# Mutating a nanobody against an anti-sigma factor antagonist

The target is an anti-sigma factor antagonist from Micromonosporaceae. Its site combines loops bearing acidic and hydrophobic side chains with a leucine-rich helical surface.

Target sequence: MTEQPATSLDRDDGTVTVRLHGEVDVLTVDEVRMALAEAIRSRPASVVVDLADLTFIDSTGLGAIVFGFQRAREADIAFALARPPAGIHRLLVLSGVLEVIKLSA

Starting nanobody: EVQLVESGGGLVQAGGSLRLSCAASGFTFDYYKTYWYRQAPGKQRVVVASISESGSSLYSNSVKGRFTISRDNAKNTVYLQMNSLKPEDTAVYYCARNEFTDEGFTDHWGQGTQVTVSS

In silico complex, binder last:
């Protein structure tokens, strides 16, 4: 059985989607950082971080996402989050992340 | 607020085993992970393993296959079973919890327990 990586990338018509899988914590966050850096380096029109398969994220993981947003903004790349499960969505609201990074429809 | 107390450290010969415990007390929110970190003499503190409230676990490459993190919910205790110990595992081991509260993320740390592995 093949273990699913913590991130995967999908490229479609100027958008790079970075999908997070499972738990993002201090043990896995470097994979998230690398995926976001790769997405931004390709200079797409936009980057979307898809949270549908995310089951947990700690403060280090949120920091990595915010850092990626800042890098995208510096490069004039649109950056949004998508499809947070209910528990993750609540965490994003209460942490203030959605005041800075918009949630895509 | 949660308080964390580590126990189970000691002196052991290379190839031996130890089991560390991290007993949690006090009020705890429902969104958190518990971690074991270690700090070898002269080194930075580094993460070794993590376990979610549901029991899902992750490990650093340096201990994968030798160490097992586990949780006993009835005792509110997290364990680190350390097998096939090597001198390079000598360190102070810390239990830590990253918890999301109504004030945001908060880190809690135990005082640490010494593990010494002799050759």
């Amino acid at each position: 059985m093949t273990e699913q990586p913590a991130t995967s990338l999908d490229r479609d018509d100027g958008t790079v989607t970075v999908r997070l899988h499972g738990e993002v914590d201090v043990l896995t966050v470097d994979e998230v950082r690398m995926a976001l850096a790769e997405a931004i380096r390709s200079r797409p029109a936009s980057v979307v971080v898809d949270l549908a398969d995310l089951t947990f994220i700690d403060s280090t993981g949120l920091g990595a996402i915010v850092f990626g947003f800042q890098r995208a903004r510096e490069a004039d790349i649109a950056f949004a989050l998508a499809r947070p499960p209910a528990g993750i969505h609540r965490l994003l609201v209460l942490s203030g992340v959605l005041e800075v990074i918009k949630l895509s429809a | 607020e949660v308080q964390l107390v580590e126990s189970g450290g000691g002196l052991v010969q290379a190839g031996g085993s130890l089991r560390l415990s991290c007993a949690a007390s006090g009020f705890t929110f429902d969104y958190y992970k518990t971690y074991w970190y270690r700090q070898a003499p002269g080194k930075q503190r580094v993460v070794v393993a993590s376990i979610s409230e549901s029991g899902s676990s992750l490990y650093s490459n340096s201990v994968k296959g030798r160490f097992t993190i586990s949780r006993d919910n009835a005792k509110n205790t997290v364990y680190l079973q350390m097998n096939s110990l090597k001198p390079e595992d000598t360190a102070v081991y810390y239990c830590a919890r990253n918890e999301f509260t109504d004030e945001g993320f908060t880190d809690h740390w135990g005082q640490g327990t010494q593990v010494t592995v002799s050759s």

Every structure and every shift in binding described here comes from computation, not measurement. Numbering runs sequentially along each chain and follows no antibody scheme.

At the start, the binder's CDR1 and CDR2 mainly face the target loops around Glu23, Asp25 and Phe56, while CDR3 reaches the helices. Each step mutates the incumbent, the best design so far.

## Step 1: Tyr31Trp/Phe100Pro

Is Tyr31Trp/Phe100Pro better, worse or the same for binding, compared with the starting design?

Prediction: Far worse.

Binder Tyr31 rests against target Phe56 and Leu91 and hydrogen-bonds to the Ile57 backbone, while binder Phe100 covers target Leu91, Leu94 and Ser95. The variant cannot be placed reliably. Tryptophan may fit poorly, or proline may distort CDR3.

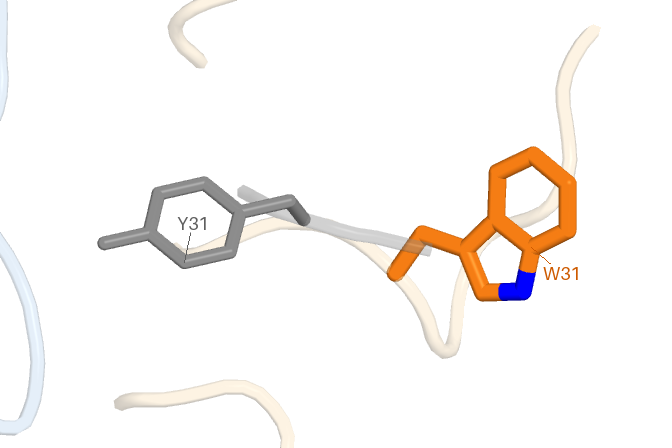
Tyr31Trp, with the old binder laid onto the new pose and no target residue drawn; close-ups show old side chains gray, new ones orange and target residues blue. Only one of the repeated predictions is pictured each time, with dashes for its possible hydrogen bonds; the text follows the consensus of the predictions, so the two can differ.

## Step 2: Phe105Asn

Should Phe105Asn go into the affinity-maturation round?

Prediction: No; it seems to undermine binding severely.

Binder Phe105, in CDR3, lies against target Asp58, Ser59, Leu62 and Leu91. With asparagine, no dependable complex emerges. A small polar amide probably cannot replace a ring against those leucines.

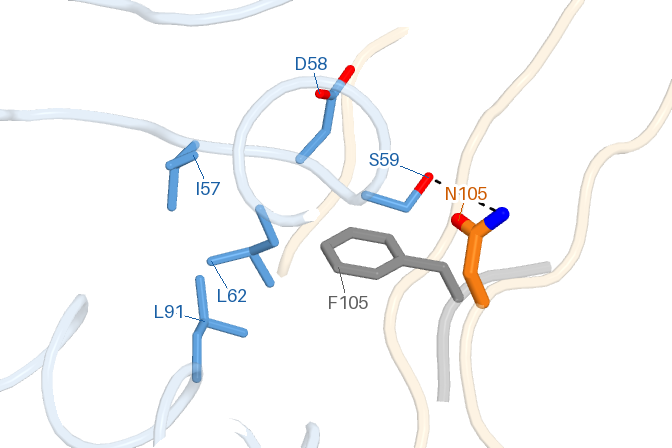
Phe105Asn with target Asp58, Ser59, Leu62 and Leu91.

## Step 3: Lys33Arg/Asn98Glu

True or false: Lys33Arg/Asn98Glu binds less tightly than the incumbent.

Prediction: False; it binds more tightly and becomes the incumbent.

In CDR1, arginine preserves lysine's salt bridges to target Glu23 and Asp25, and its broad charged group may suit neighbouring acids. In CDR3, glutamate keeps asparagine's hydrogen bonds to target Ser59 and adds packing there, despite the like charge of target Asp58 nearby. Binder Ser52 loses its hydrogen bond to target Glu23. Neither mutation can be credited alone.

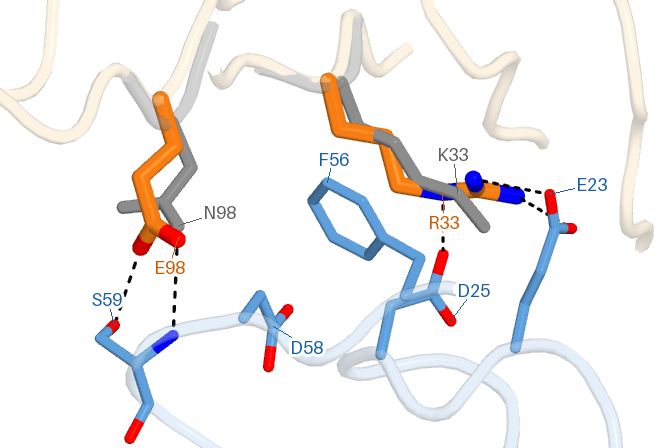
Lys33Arg/Asn98Glu with target Glu23, Asp25, Phe56, Asp58 and Ser59.

## Step 4: Tyr31Lys/Tyr32Ile

What is the expected binding outcome of Tyr31Lys/Tyr32Ile?

Prediction: Probably greatly diminished binding.

Binder Lys31 only grazes target Thr55, giving up tyrosine's packing and backbone hydrogen bond. Binder Tyr32 merely brushes target Phe56, and isoleucine finds no lasting contact. Position 31 thus seems the likelier source of the loss.

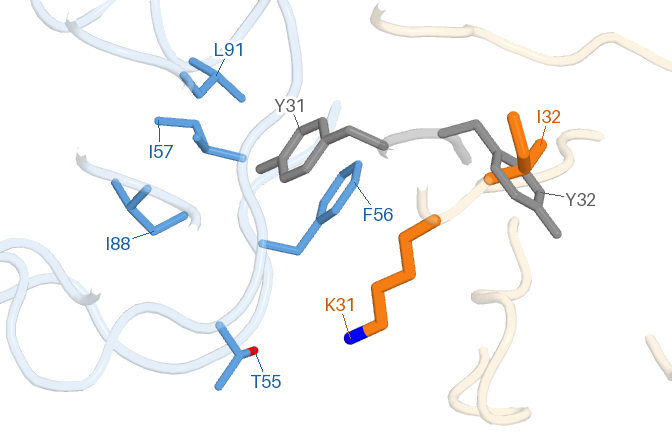
Tyr31Lys/Tyr32Ile with target Thr55, Phe56, Ile57 and Leu91.

## Step 5: Arg33His/Tyr59Val

What's the verdict on Arg33His/Tyr59Val?

Prediction: Unfavourable, with much weaker binding.

The variant's position on the target is uncertain. Histidine, shorter and mostly neutral, probably cannot maintain arginine's salt bridges to target Glu23 and Asp25. Binder Tyr59, in CDR2, hardly reaches target Leu27, though it could matter to the nanobody's fold.

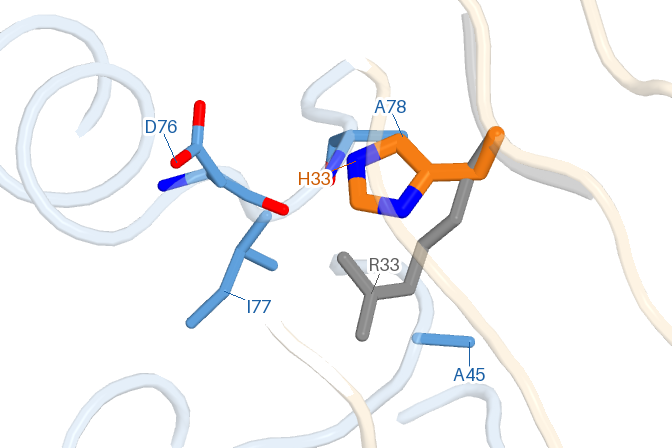
Arg33His, with the old binder overlaid on the new pose, beside target Ala45, Asp76, Ile77 and Ala78.

## Step 6: Tyr32Arg/Ser50Pro

What would you expect Tyr32Arg/Ser50Pro to do to binding strength, if anything?

Prediction: Probably weaken it sharply.

Binder Ser50, in CDR2, hydrogen-bonds to target Asp25, whereas binder Tyr32 is peripheral. Proline has no hydroxyl to offer and may strain the backbone, but without a trustworthy pose the cause remains open.

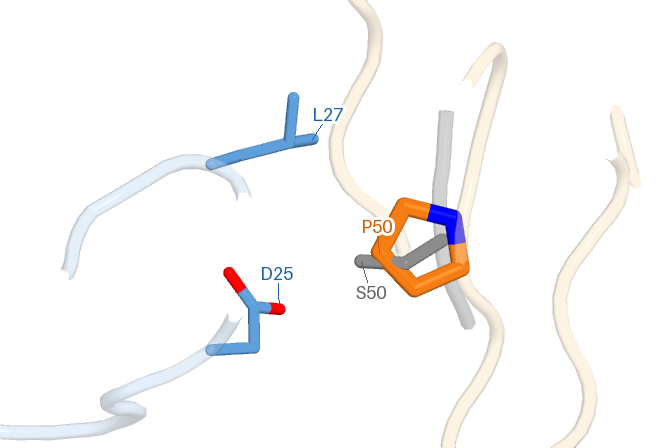
Ser50Pro with target Asp25 and Leu27.

## Step 7: Tyr31Met/Arg33Ile

Does Tyr31Met/Arg33Ile bind better than the incumbent, worse, or the same?

Prediction: Far worse.

No convincing arrangement is found. Methionine lacks the hydroxyl that tyrosine offers target Ile57, and isoleucine has no charge for target Glu23 and Asp25. Hydrophobic bulk alone seems inadequate in this part of CDR1.

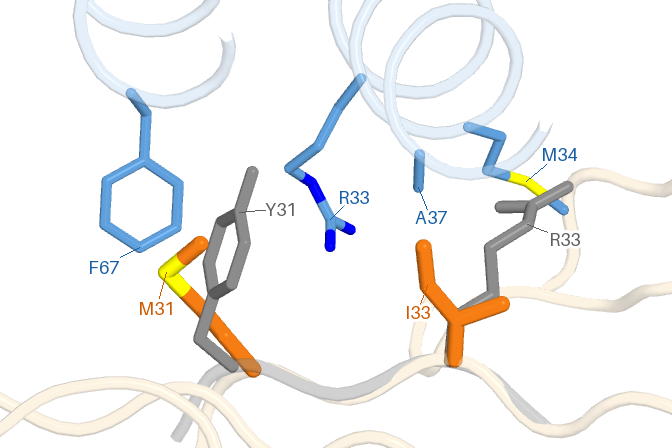
Tyr31Met/Arg33Ile, with the old binder overlaid on the new pose, beside the target's Arg33, Met34, Ala37 and Phe67.

## Step 8: Tyr31Phe/Glu98Leu

Does Tyr31Phe/Glu98Leu belong in the affinity-maturation round?

Prediction: No; it seems to damage binding badly.

Binder Tyr31 and Glu98 hydrogen-bond to target Ile57 and Ser59, respectively. Neither new side chain can do so, and the modelled complex becomes unreliable. Any relief of repulsion from target Asp58 apparently fails to compensate.

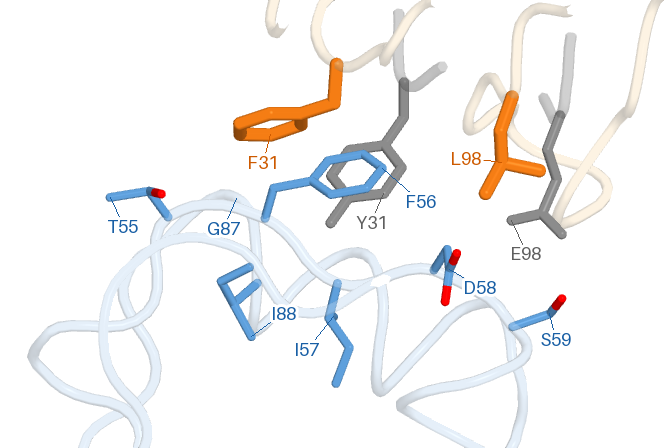
Tyr31Phe/Glu98Leu with target Phe56, Ile57, Asp58 and Ser59.

## Step 9: Ser56Tyr/Leu58Asn

True or false: Ser56Tyr/Leu58Asn holds the target less tightly than the incumbent does.

Prediction: True, it binds less tightly.

In CDR2, tyrosine trades serine's hydrogen bond to target Glu23 for packing. Asparagine keeps leucine's contacts with target Leu27 and Thr28 and hydrogen-bonds to Asp25. Binder Ser52 regains its bond to target Glu23, and binder Asp102 forms a salt bridge with target Arg90, but binder Phe105 leaves target Leu62. The added polar contacts may not repay that lost packing, though the contacts give no clear explanation.

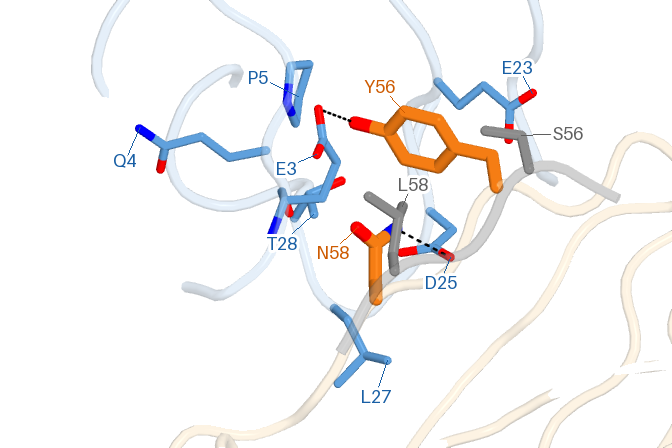
Ser56Tyr/Leu58Asn with target Glu23, Asp25, Leu27 and Thr28.

## Step 10: Tyr31Phe

What binding outcome should we expect from Tyr31Phe?

Prediction: Probably much poorer binding.

The ring still sits against target Phe56 and Leu91, but the hydrogen bond to the Ile57 backbone disappears. Binder Ser52 recovers its bond to target Glu23 without rescuing the design. Since only a hydroxyl is removed, hydrogen bonding from binder position 31 appears important.

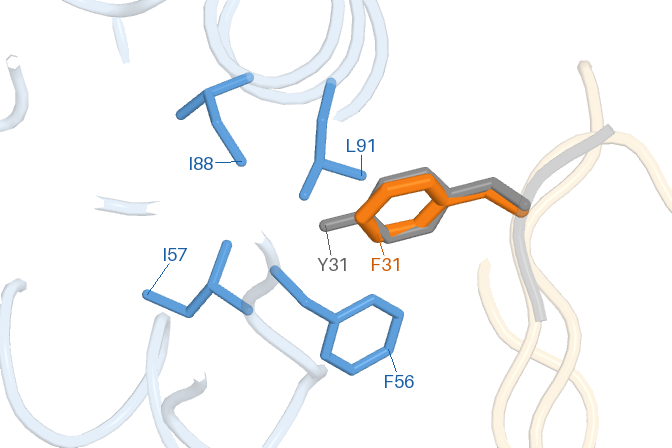
Tyr31Phe with target Phe56, Ile57, Ile88 and Leu91.

## Step 11: Arg33Gly/Ser56Tyr

What's our verdict on Arg33Gly/Ser56Tyr?

Prediction: Unfavourable, with far weaker binding.

Glycine removes the side chain that engages target Glu23, Asp25 and Phe56, while tyrosine replaces a serine bonded to that same Glu23. The variant has no well-defined placement, plausibly because the acidic patch loses its partners.

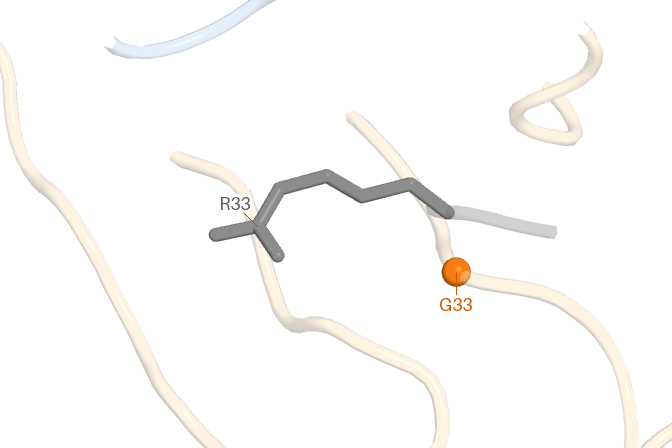
Arg33Gly, with the old binder overlaid on the new pose and no target residue drawn.

## Step 12: Tyr31Ala/Phe105Leu

How, if at all, would you expect Tyr31Ala/Phe105Leu to affect binding?

Prediction: Probably weaken it greatly.

Alanine retains none of tyrosine's contacts. Leucine touches target Ser59 but loses phenylalanine's packing against Asp58, Leu62 and Leu91. Although binder Tyr35 gains packing against target Asp58, the smaller side chains probably leave the hydrophobic surface poorly covered.

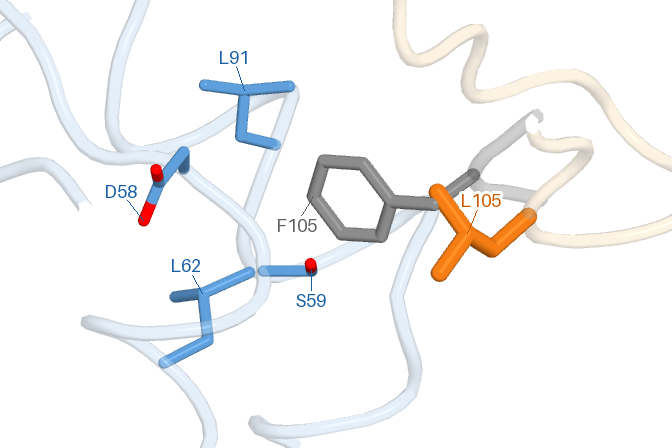
Phe105Leu with target Asp58, Ser59, Leu62 and Leu91.

## Step 13: Ser52Gly

Is Ser52Gly better, worse or the same for binding?

Prediction: Better, so it joins Lys33Arg/Asn98Glu in the incumbent.

Binder Ser52, in CDR2, only skims target Glu23, and glycine makes no persistent contact. Binder Glu98 also loses its packing against target Ser59 while keeping its hydrogen bonds. These contacts do not explain the gain; perhaps glycine lets the loop settle more comfortably.

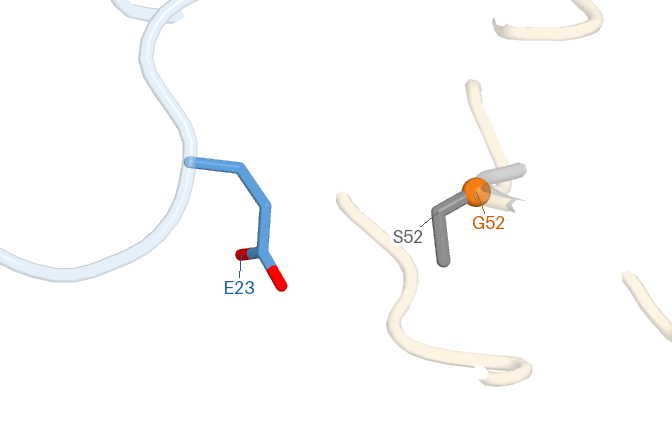
Ser52Gly with target Glu23.

## Step 14: Glu98Tyr/Phe100Leu

Should we take Glu98Tyr/Phe100Leu into affinity maturation?

Prediction: No; it seems to impair binding severely.

These CDR3 mutations leave the pose in doubt. Tyrosine may crowd target Ser59, where glutamate hydrogen-bonds, and leucine may cover target Leu91, Leu94 and Ser95 less fully than phenylalanine does.

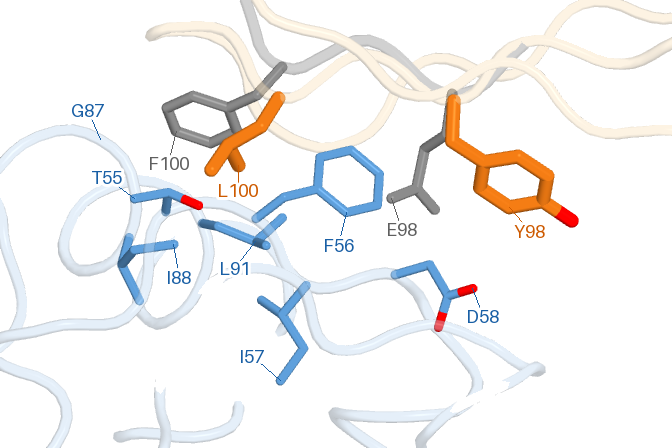
Glu98Tyr/Phe100Leu, with the old binder overlaid on the new pose, beside target Phe56, Asp58, Ile88 and Leu91.

## Step 15: Arg33Pro/Tyr35Lys

True or false: Arg33Pro/Tyr35Lys binds less tightly than the incumbent.

Prediction: True, far less tightly.

In this incumbent, binder Arg33 forms a salt bridge with target Asp25. Binder Tyr35 lies against target Asp25 and Val26 and hydrogen-bonds to Asp58. No credible complex results, suggesting that a positive charge elsewhere in CDR1 cannot replace this arrangement, or that proline disturbs the backbone.

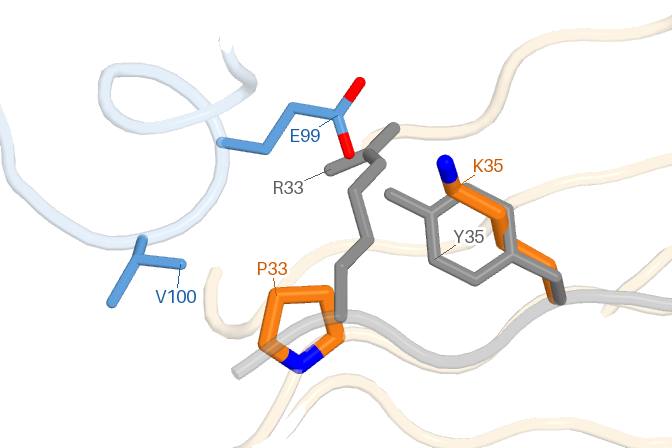
Arg33Pro/Tyr35Lys, with the old binder overlaid on the new pose, beside target Glu99 and Val100.

## Step 16: Arg33Phe/Tyr59Pro

What outcome do we expect for Arg33Phe/Tyr59Pro?

Prediction: Probably a steep fall in binding.

Phenylalanine could in principle rest against target Phe56, but it cannot supply arginine's salt bridge. Proline may deform CDR2 where tyrosine lightly touches target Leu27. The new pose is too uncertain to settle either idea.

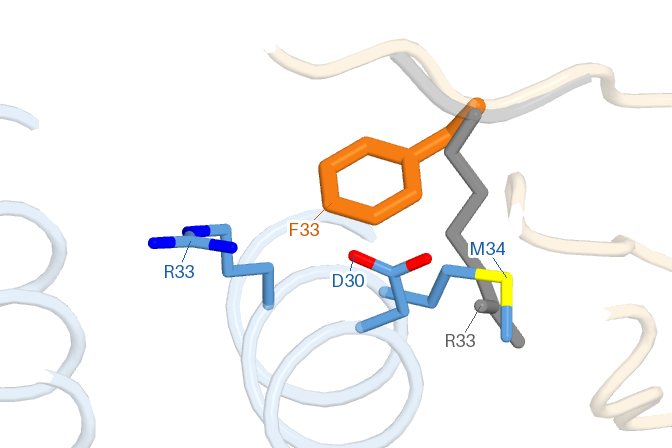
Arg33Phe, with the old binder overlaid on the new pose, beside the target's Asp30, Arg33 and Met34.

## Step 17: Tyr31Phe/Ser50Thr

What's the verdict on Tyr31Phe/Ser50Thr?

Prediction: Unfavourable, with much weaker binding.

Threonine adds a methyl group where serine hydrogen-bonds to target Asp25, and the variant cannot be positioned with confidence. Losing the binder's Tyr31 hydroxyl is already very costly in step 10, so we learn little about threonine itself.

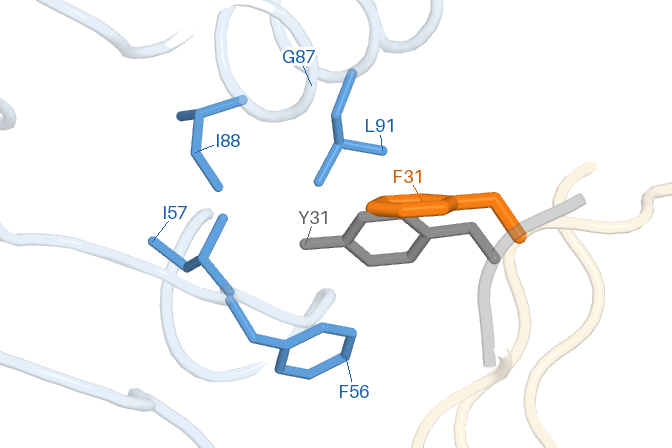
Tyr31Phe with target Phe56, Ile57, Gly87, Ile88 and Leu91.

## Step 18: Ser56Ile/Leu58His

What would you expect Ser56Ile/Leu58His to do to binding, if anything?

Prediction: Probably strengthen it, making this the incumbent.

Isoleucine replaces serine's hydrogen bond to target Glu23 with packing. Histidine keeps leucine's contacts with target Leu27 and Thr28 and adds a hydrogen bond to the Glu23 backbone.

Binder Tyr31 gives up target Ile57 and Leu91 to pack against and hydrogen-bond with Glu23, which also gains a bond from binder Ser54. This reorganization may explain the improvement, though neither mutation is tested alone.

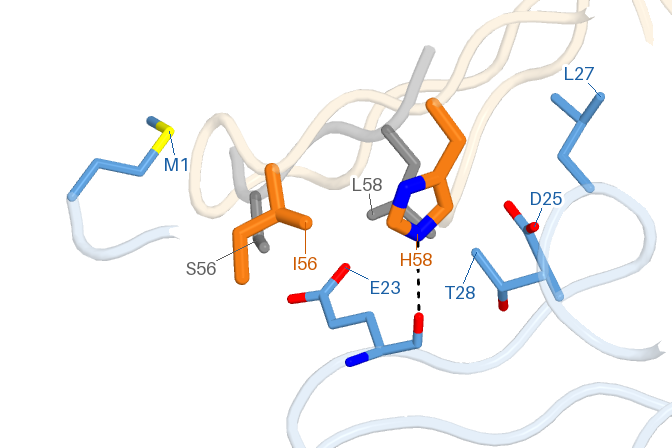
Ser56Ile/Leu58His with target Met1, Glu23, Asp25, Leu27 and Thr28.

## The design with Lys33Arg/Ser52Gly/Ser56Ile/Leu58His/Asn98Glu

The best design combines steps 3, 13 and 18. It is predicted to bind far better than the start, with a confidently modelled interface.

Final sequence: EVQLVESGGGLVQAGGSLRLSCAASGFTFDYYRTYWYRQAPGKQRVVVASIGESGISHYSNSVKGRFTISRDNAKNTVYLQMNSLKPEDTAVYYCAREEFTDEGFTDHWGQGTQVTVSS

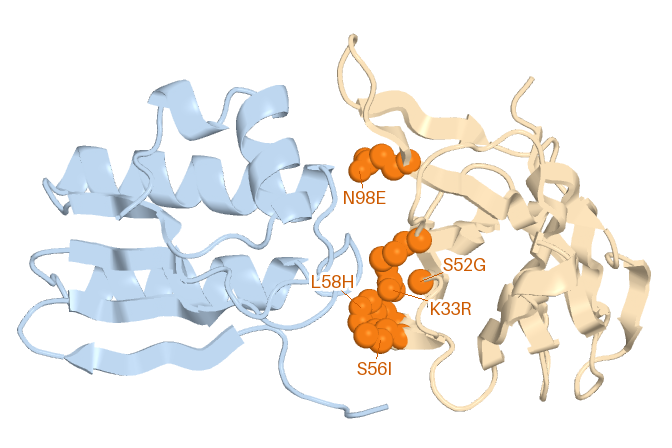
The whole final complex, with the target pale blue, the binder pale orange and side chains that differ from the start as orange spheres.

What does this target want from a binder? At the acidic loop, the predictions favor a positive side chain at binder position 33, here arginine, facing target Glu23 and Asp25. Binder Tyr31, Ser50, Ser54 and His58 add hydrogen bonds there. Position 31 favors tyrosine, whose hydroxyl seems to matter even though its partner can change.

On the helices, the favored designs keep aromatic rings at binder positions 100 and 105, with a hydrogen-bonding side chain at 98 for target Ser59. Binder Tyr35 and the untested framework residue Val47 cover target Val26. In CDR2, the predictions favor glycine at 52 and the Ile56/His58 pair.

They argue against removing the binder's Tyr31 hydroxyl or making position 105 small and polar. Neutralizing position 33, shrinking Phe100 and introducing prolines at or near the interface also look best avoided, although that evidence comes only from paired mutations.